# Shaping a nanobody against a bacterial GIY-YIG endonuclease

A methionine stands out on one helix of this target, an oily side chain with a glutamate beside it and arginines a turn away. The protein is a predicted bacterial endonuclease of the GIY-YIG superfamily, and the binder was a nanobody.

Target sequence: MYCRCFYVYMLTNKTNSVIYTGVTNNLVRRVFEHKRKWTKGFTEKYNVDKLVYYEVFDHIEMAIRREKQIKGYTRNKKEDLINAVNPVKEELYHNGHITKLPSQNKDTNPSLRGPSRGLSL

Starting nanobody: QVQLQESGGGLVQAGGSLRLSCAASGTLISTNSMGWYRQAPGKQREWVAGIDIGGDTNYADFVKGRFTISRDNAKNTVFLQMNSLKPEDTAVYYCNRLVVYGLGERAPWGKGTQVTVSS

The predicted pose of the binder on its target:
Amino acid sequence: MYCRCFYVYMLTNKTNSVIYTGVTNNLVRRVFEHKRKWTKGFTEKYNVDKLVYYEVFDHIEMAIRREKQIKGYTRNKKEDLINAVNPVKEELYHNGHITKLPSQNKDTNPSLRGPSRGLSL
Amino acid sequence: QVQLQESGGGLVQAGGSLRLSCAASGTLISTNSMGWYRQAPGKQREWVAGIDIGGDTNYADFVKGRFTISRDNAKNTVFLQMNSLKPEDTAVYYCNRLVVYGLGERAPWGKGTQVTVSS
């Protein structure tokens, strides 16, 4: 059984100076394609392949409208979205897996609001 | 745990108005993108409206300017103002998060609030 999910996502380059917004029905595959530069274009040319933000939807119309809405945001508004869940803009894609962003359902416990506290430091 | 309680539904004549409320507990609506959904008998639940963390709104095409989503962060409550109601708006209305964390997961659905629009 698989999720019929739709993803609106943002990629940046290494220096976080460029933001790309996209929509897909398979986030893992789409980010992998960006990192392998299989899709020629803007993200390939400017090395925009770091996944820093995503939103998950269960209706395609909602995801498409959200992606259009985010594309129209100023840089500052896009940064506000990213900063709410990933303020250090760390890579969310690792070896075919996507790091779970902080659950907004667990914001009654401060230790559960931030990114995962990894031991890889 | 997250709990969502919808209210404000009822029976109204076509052209009428209703204001739905969604009281949340176990989460802050100010840190979530929230939305309204509806389900008519024999049909799948469908998205109606959304409001993101920054307060920006979005609507399904069938709304055509008749509904307005809003929130009151101090009351931890989301609203749906429904104007110019039509019989085809008859459904149980639910609120939930728009953004699902974890593949395929959603907050537990509330009981919903029945909206019935008579001609």
């Amino acid at each position: 059984m698989y999720c019929r999910c739709f993803y609106v996502y943002m990629l940046t380059n290494k220096t976080n100076s460029v933001i790309y917004t996209g929509v897909t029905n398979n986030l893992v595959r789409r980010v992998f394609e960006h990192k392998r530069k299989w899709t020629k274009g803007f993200t390939e040319k400017y090395n925009v392949d770091k996944l820093v933000y995503y939103e998950v939807f269960d209706h395609i119309e909602m995801a498409i409208r959200r992606e259009k809405q985010i594309k129209g945001y100023t840089r500052n508004k896009k940064e506000d979205l990213i900063n709410a869940v990933n303020p250090v803009k760390e890579e969310l894609y690792h070896n075919g897996h996507i790091t779970k962003l902080p659950s907004q359902n667990k914001d009654t416990n401060p230790s559960l609001r931030g990114p995962s506290r990894g031991l890889s430091l | 745990q997250v709990q969502l309680q919808e209210s404000g539904g009822g029976l109204v004549q076509a052209g009428g108005s209703l204001r739905l409320s969604c009281a949340a507990s176990g989460t802050l609506i100010s840190t979530n993108s929230m939305g309204w959904y509806r389900q008519a008998p024999g049909k799948q639940r469908e998205w109606v409206a959304g409001i993101d963390i920054g307060g920006d709104t979005n609507y399904a095409d069938f709304v055509k300017g008749r509904f307005t989503i809003s929130r009151d962060n101090a009351k931890n409550t989301v609203f749906l103002q429904m104007n110019s109601l039509k019989p085809e708006d008859t459904a149980v209305y639910y609120c939930n998060r728009l953004v699902v964390y974890g593949l395929g997961e959603r907050a537990p659905w509330g009981k919903g609030t029945q909206v019935t629009v008579s001609s």

Every structure and binding outcome here was computed, and none was measured. Numbering runs sequentially along each chain, without an antibody scheme. Each mutant was built on the baseline, the best design up to then, and its mutations were carried forward only if it became the new baseline.

## 1. V100R and R106N

With V100R and R106N in CDR3, the modelled interaction got weaker. The pair effectively moved a positive charge along the loop. Neither this mutant nor the starting nanobody could be placed reliably on the target, so contacts cannot explain the difference.

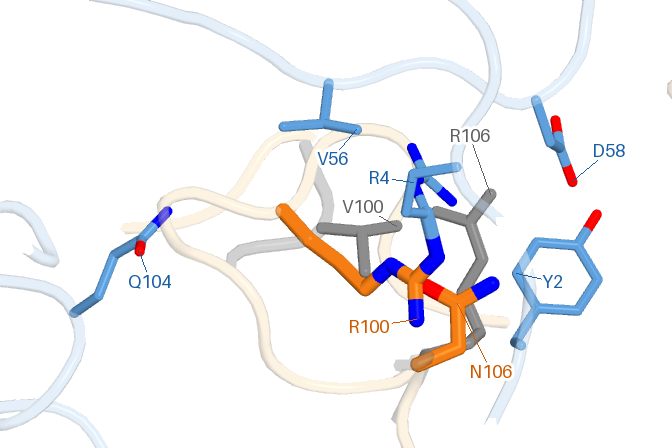
V100R and R106N near target Val56, Asp58 and Gln104, with old side chains gray, new ones orange and target residues blue. The close-ups each come from a single predicted structure, whose polar contacts are dashed; some don't hold up in repeat predictions, and the text doesn't count them.

## 2. N32I and V99L

The mutant carrying N32I in CDR1 and V99L in CDR3 was predicted to bind more tightly and became the baseline. A defined complex emerged, with binder Leu99 against Glu55 and Phe57 on a target strand, while binder Ile32 made no lasting contact. Leucine's longer reach may have helped, although neither mutation was tested alone.

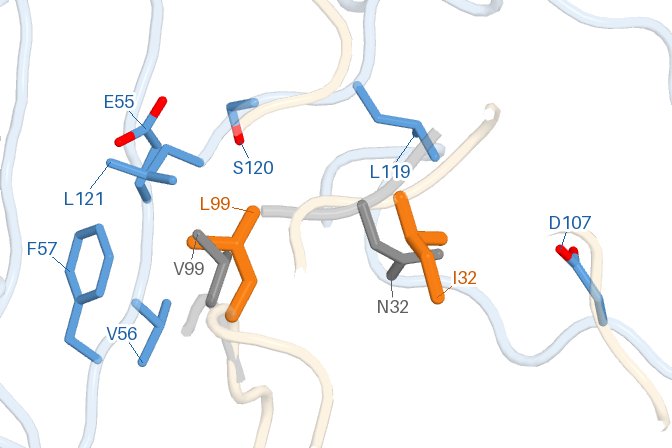
V99L and N32I with target Glu55, Val56, Phe57 and Asp107.

## 3. D52E, Y59L and V100D

Combining D52E and Y59L in CDR2 with V100D in CDR3 weakened the modelled interaction. In the baseline, binder Asp52 formed a salt bridge with target Arg66, and binder Tyr59 hydrogen-bonded through its backbone to target Arg65. Binder Val100 paired backbone to backbone with target Val56 and lay against target Asp58. An aspartate there might be repelled, but the mutant gave no dependable complex to check.

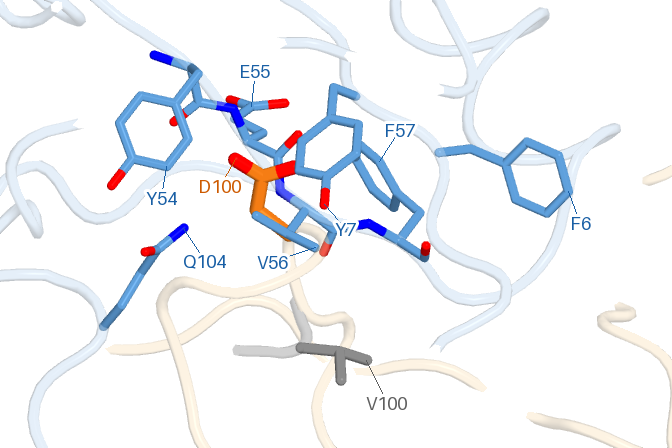
V100D laid onto the baseline pose, near target Glu55, Val56 and Phe57.

## 4. I51Y and Y101W

I51Y in CDR2 and Y101W in CDR3 made predicted binding much weaker, with no clear docking position. Binder Tyr101 had rested on target Lys100 and Gln104, while binder Ile51 had no consistent partner. Position 51 usually faces a nanobody's core, so extra bulk could have disturbed either the fold or the interface.

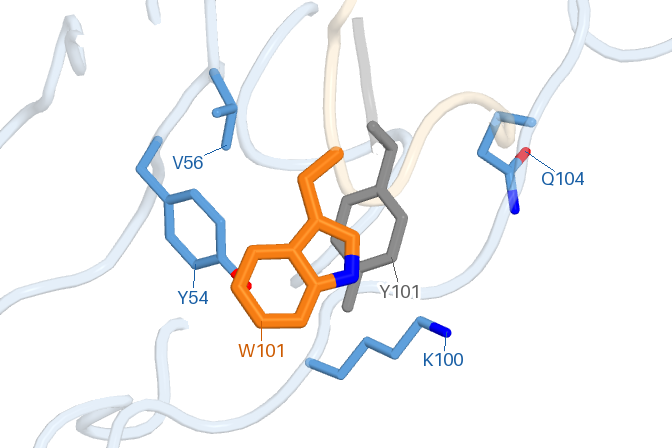
Y101W with target Tyr54, Val56, Lys100 and Gln104.

## 5. T31M, L98T and V100I

After T31M in CDR1 and L98T and V100I in CDR3, the modelled interaction was far weaker and its geometry uncertain. Binder Leu98 had lain against target Met62, the helix methionine, and a shorter, polar threonine plausibly suited it less. Binder Thr31 had no regular contact, but enlarging the strand-pairing Val100 may also have contributed.

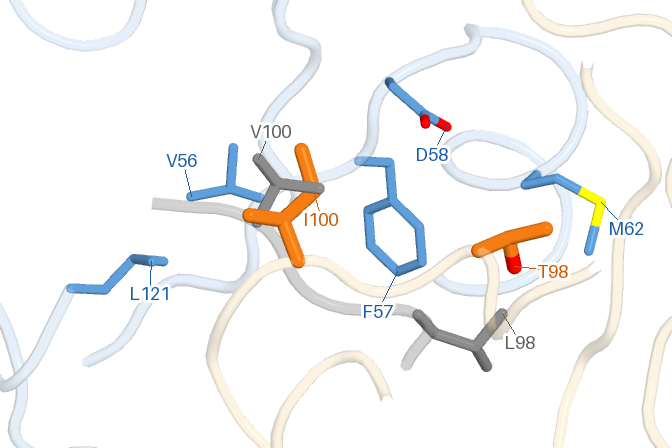
V100I and L98T with target Val56, Phe57, Asp58 and Met62.

## 6. G50L

G50L alone, in CDR2, strengthened the modelled interaction and was carried forward. Where glycine had made no stable contact, leucine reached target Met62 and Arg66, whose side chains both offer nonpolar surface.

The nanobody also shifted. Its Asp52 gained a hydrogen bond to target Tyr73, its Asp56 settled against that ring, and its Ile53 met target Leu81. In exchange, binder Leu98 left target Met62, and binder Leu99 left target Glu55 and Phe57. The benefit may therefore have come partly from repositioning.

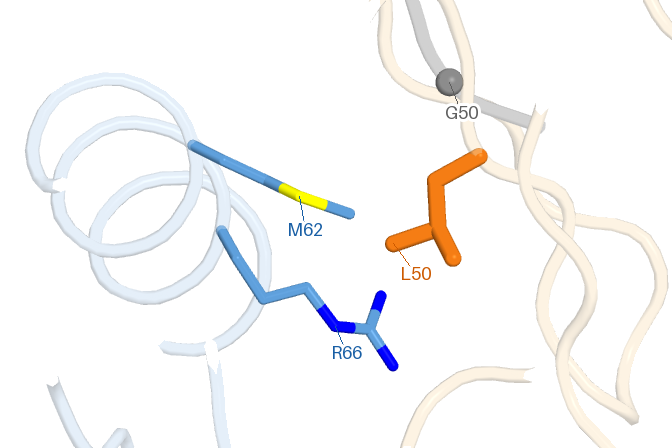
G50L with target Met62 and Arg66.

## 7. D56N and T57W

D56N and T57W in CDR2 left predicted binding about the same, so the baseline stayed. Binder Asn56 still lay against target Tyr73 but lost the hydrogen bond to it, and the salt bridge to target Lys77 became a hydrogen bond. Binder position 57 held target Gln69 through its backbone both before and after, which may explain why so different a side chain was tolerated.

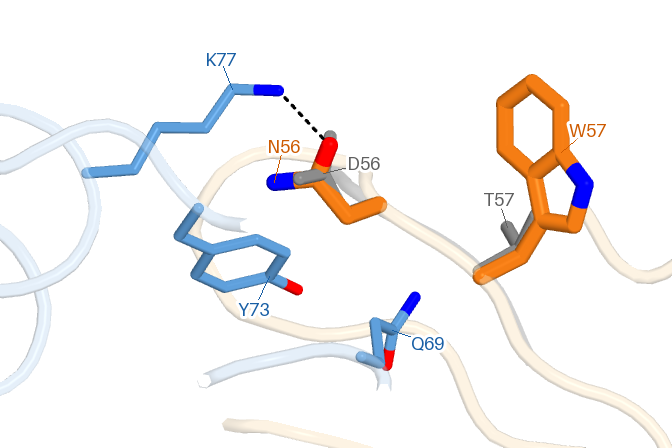
D56N and T57W with target Gln69, Tyr73 and Lys77.

## 8. D52N, T57E and N58R

The CDR2 mutant D52N, T57E and N58R was predicted to bind far more weakly and had no reliable placement. Neutralizing binder Asp52 removed the charge that paired with target Arg66. Binder Asn58 had hydrogen-bonded to target Gln69 and the backbone of target Arg65, and binder Thr57 had also engaged that glutamine. Bringing another arginine toward this basic stretch of helix was probably unfavorable.

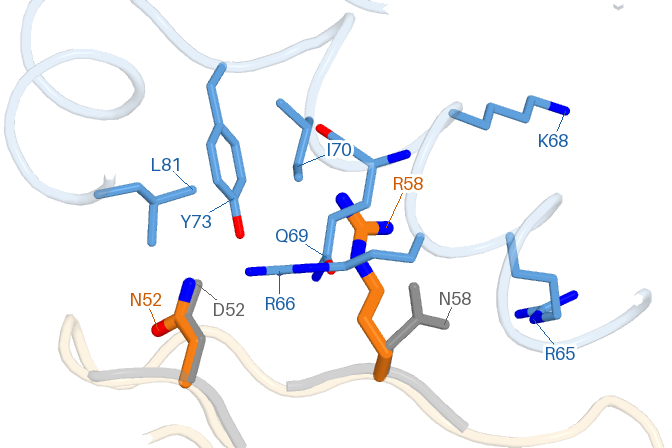
N58R and D52N laid onto the baseline pose, near target Arg65, Arg66, Gln69 and Tyr73.

## 9. T31L, I32Y and N58W

With T31L and I32Y in CDR1 and N58W in CDR2, the modelled interaction got much stronger, and all three entered the baseline. The nanobody moved, and its previously idle positions 31 and 32 joined the interface. Leu31 lay against target Ser103 and Asp107, with a backbone hydrogen bond to target Gln104. Tyr32 contacted target Gln104 and hydrogen-bonded to target Asp107. Binder Trp58 traded asparagine's hydrogen bonds for broad ring contact with target Arg66 and Gln69.

Target Asp107 also gained hydrogen bonds from binder Thr27 and the Leu28 backbone, plus a salt bridge from binder Arg97. Binder Ile53 lost target Leu81, and the backbone bonds from binder Asp61 and Leu99 to target Glu61 and Val56, respectively, disappeared. The new polar network likely helped outweigh those losses, though no single mutation can be credited.

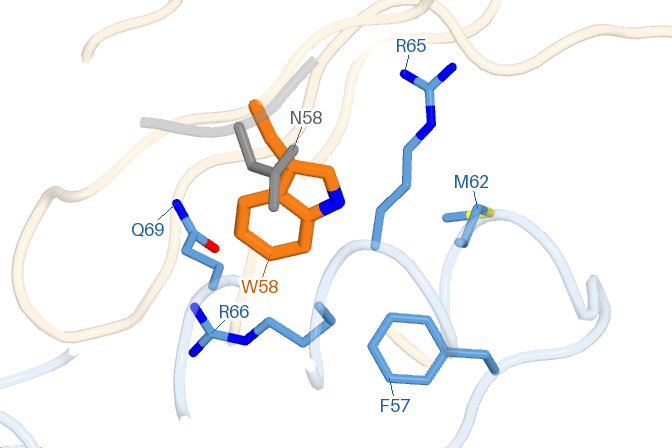
N58W with target Phe57, Met62, Arg65, Arg66 and Gln69.

## 10. R97Y, L98V and R106I

R97Y, L98V and R106I in CDR3 greatly weakened predicted binding, leaving no well-defined complex. Binder Arg97 and Arg106 had formed salt bridges with target Asp107 and Asp58, respectively, which neutral replacements cannot do. Valine also shortened the side chain that had touched target Glu55 and Phe57.

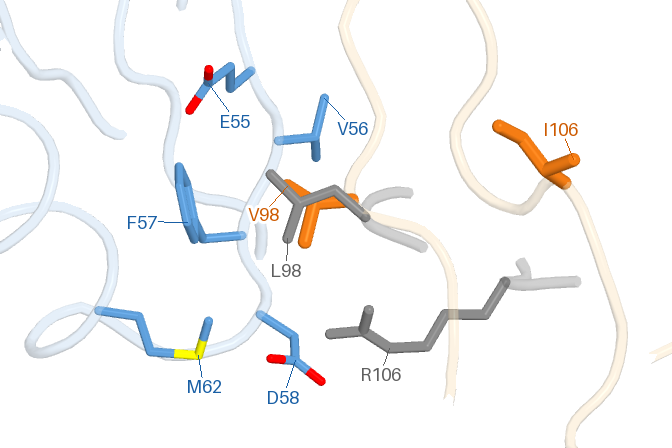
L98V and R106I with target Glu55, Phe57, Asp58 and Met62.

## 11. G54V and L103F

Pairing G54V in CDR2 with L103F in CDR3 gave a weaker modelled interaction. Binder Gly54 had only grazed target Leu81, whereas valine pressed against it and target Asp80. Binder Phe103 lost leucine's faint contact with target Lys100 and Thr108. Valine may have crowded the acid or strained a turn that favors glycine, but the contacts do not settle the cause.

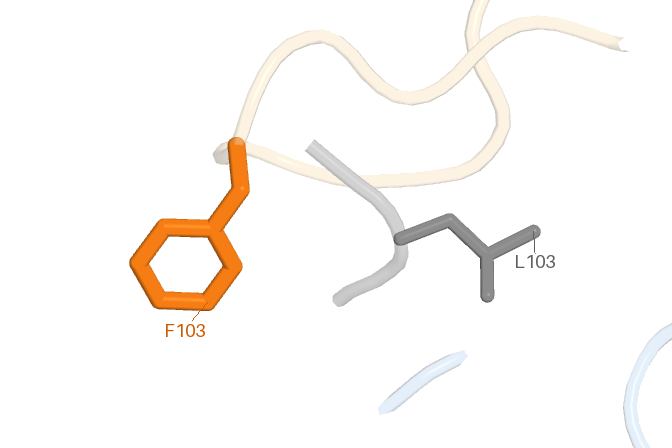
L103F with the old binder laid onto the new pose, and no target residue near enough to draw.

## 12. L98Y and L99Y

L98Y and L99Y in CDR3 produced a mutant expected to bind much more weakly. The leucines had covered target Glu55, Val56, Phe57 and Asp58. Tyrosines may have been too bulky or polar for that fit, although no trustworthy arrangement remained to inspect.

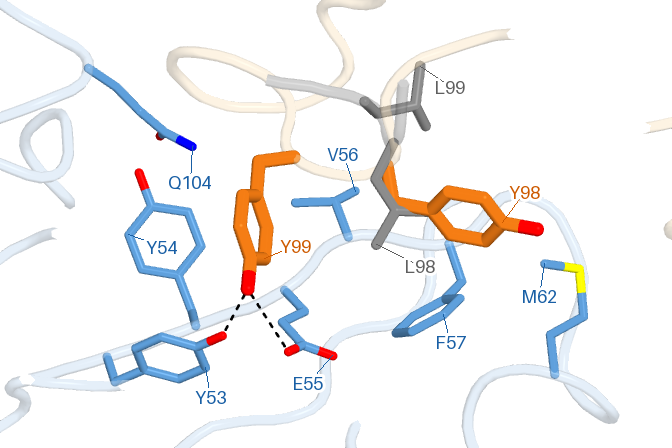
L99Y and L98Y with target Glu55, Val56, Phe57 and Met62.

## 13. L31P

The single CDR1 mutation L31P made the modelled interaction far weaker and the docking uncertain. Binder Leu31 had touched target Ser103 and Asp107 while its backbone bonded to target Gln104. Proline lacks an amide hydrogen and restricts the backbone, so it probably distorted the loop presenting these contacts.

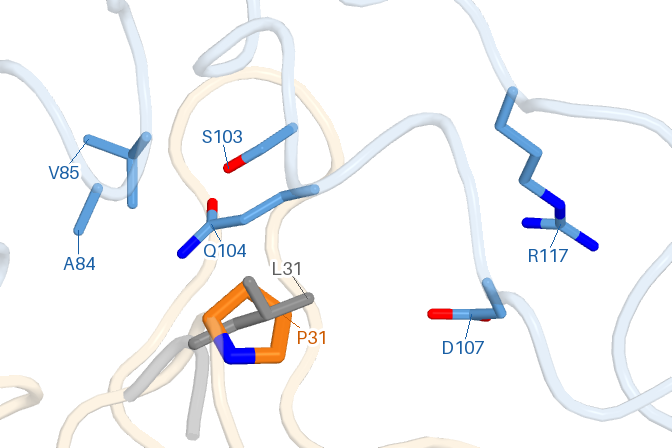
L31P with target Ser103, Gln104 and Asp107.

## 14. L28D, L50F and G54E

Predicted binding fell sharply with L28D in CDR1 and L50F and G54E in CDR2. In the shifted complex, binder Asp28 kept its backbone bond to target Asp107 but put a like charge beside it. Binder Glu54 similarly approached target Asp80. Binder Phe50 retained target Met62 and added Arg66, so repulsion is the more obvious suspect, though the ring's bulk cannot be excluded.

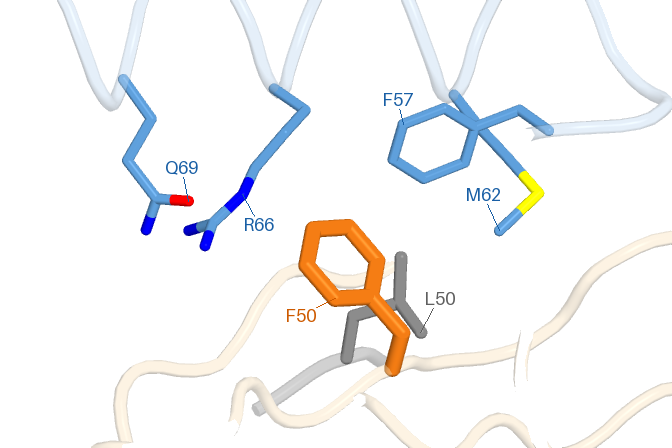
L50F with target Phe57, Met62, Arg66 and Gln69.

## 15. Y32V, D52A and G102L

Y32V, D52A and G102L, one in each CDR, left the modelled interaction much weaker and without a settled orientation. Valine could not reproduce the hydrogen bond from binder Tyr32 to target Asp107, nor alanine the links from binder Asp52 to target Arg66 and Tyr73. Leucine also added bulk where binder Gly102 had skimmed target Lys100.

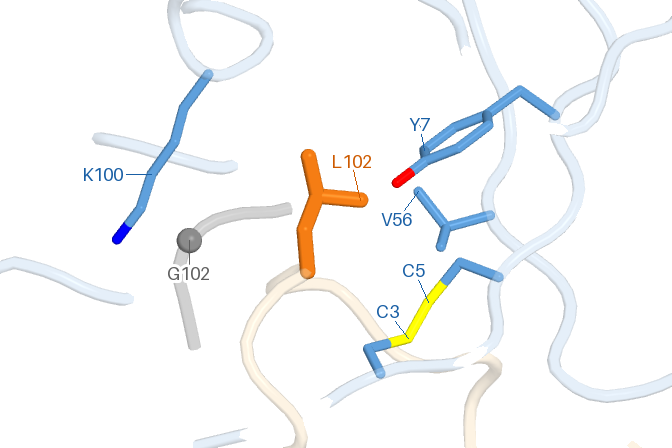
G102L laid onto the baseline pose, near target Cys3, Cys5, Tyr7 and Lys100.

## 16. L31D and Y32F

With L31D and Y32F in CDR1, the nanobody was predicted to bind far more weakly and could not be placed with confidence. Both original residues had contacted target Asp107. Adding a negative charge nearby while removing tyrosine's hydrogen-bonding hydroxyl plausibly made the loop a poor partner for that acid.

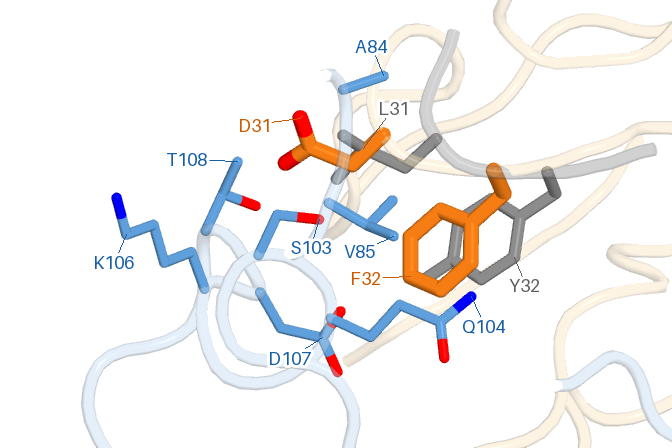
L31D and Y32F with target Ser103, Gln104 and Asp107.

## 17. S33D and D52S

S33D in CDR1 and D52S in CDR2 weakened the modelled interaction greatly, and no convincing complex remained. Binder Ser33 had sat at the edge of target Glu55 and Arg66. An acid there apparently could not replace the salt bridge from binder Asp52, and may have been repelled by the glutamate.

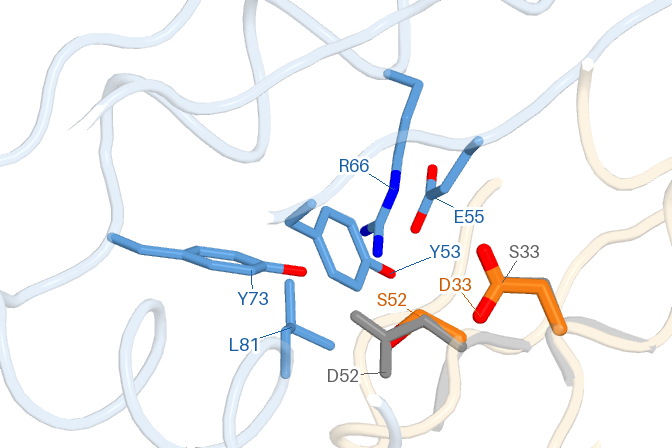
D52S and S33D laid onto the baseline pose, near target Glu55, Arg66 and Tyr73.

## 18. L50G and L103F

The mutant with L50G in CDR2 and L103F in CDR3 was predicted to bind more tightly and became the baseline. Binder Gly50 only brushed target Met62, and binder Phe103 had no persistent partner. The new contacts came from the binder's framework, where Tyr37 met target His59 and Met62, and the Arg45 backbone hydrogen-bonded to target His59. Binder Leu31 lost its hold on target Ser103 and Gln104.

Leucine at position 50 had helped in mutant 6, before Trp58 arrived. With that large ring nearby, removing the leucine may have let the helix settle against the framework. This remains an inference, since L103F was never tested alone.

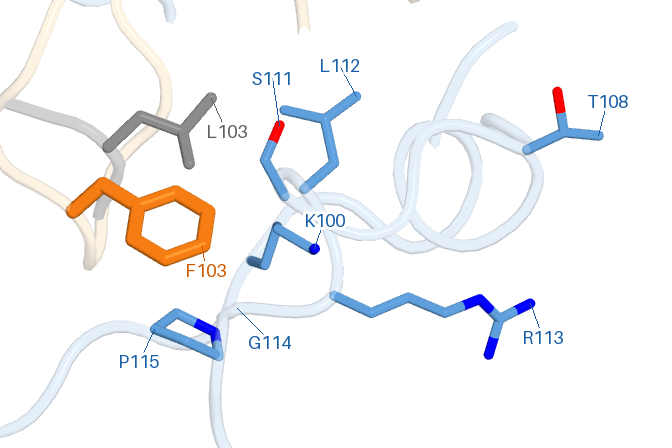
L103F with target Lys100, Thr108, Ser111 and Leu112.

## 19. Y32M and M34L

Y32M and M34L in CDR1 made the modelled interaction much weaker. Binder Met32 kept none of tyrosine's contacts with target Gln104 and Asp107, and binder Leu34 lost a marginal touch on target Met62. The nanobody shifted, and its Thr27, Leu28 and Leu31 all released target Asp107, suggesting that the tyrosine had anchored the loop.

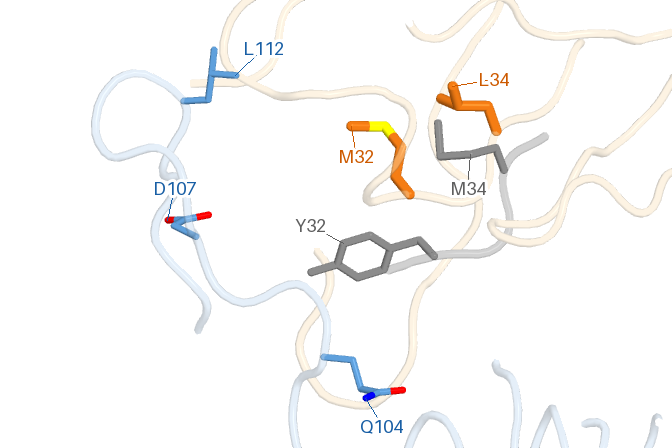
Y32M and M34L with target Gln104, Asp107 and Leu112.

## What this target wants from a binder

Mutant 18 was the best design overall, predicted to bind far more tightly than the start and with a confidently modelled interface. It carried T31L, N32Y, N58W, V99L and L103F, with position 50 back at glycine.

Final nanobody: QVQLQESGGGLVQAGGSLRLSCAASGTLISLYSMGWYRQAPGKQREWVAGIDIGGDTWYADFVKGRFTISRDNAKNTVFLQMNSLKPEDTAVYYCNRLLVYGFGERAPWGKGTQVTVSS

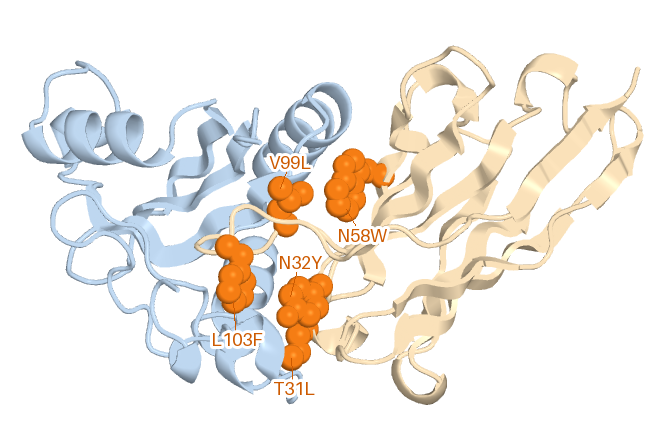
The whole final complex, with the target pale blue, the binder pale orange and side chains that differ from the start as orange spheres.

The predictions favor aromatic and aliphatic cover around target Met62, supplied by binder Tyr37, Trp47, Trp58 and Leu98, with glycine at 50 in that setting. Along the target strand from Tyr54 to Phe57, they favor leucines at binder 98 and 99 and tyrosine at 101.

Around that patch, they favor complementary charges: binder Asp52, Asp56 and Asp61 facing target Arg66, Lys77 and Arg65, and binder Arg97 and Arg106 facing target Asp107 and Asp58. Binder position 56 also tolerated asparagine. Target Asp107 was best served by a CDR1 offering hydrogen bonds from Thr27, the Leu28 backbone and Tyr32, with Leu31 alongside.

The models argue against proline at binder 31, acids near target Asp107 or Asp80, and replacing binder Tyr32, Asp52 or Leu98. Only the proline was tested alone, so the other warnings rest on combined mutations.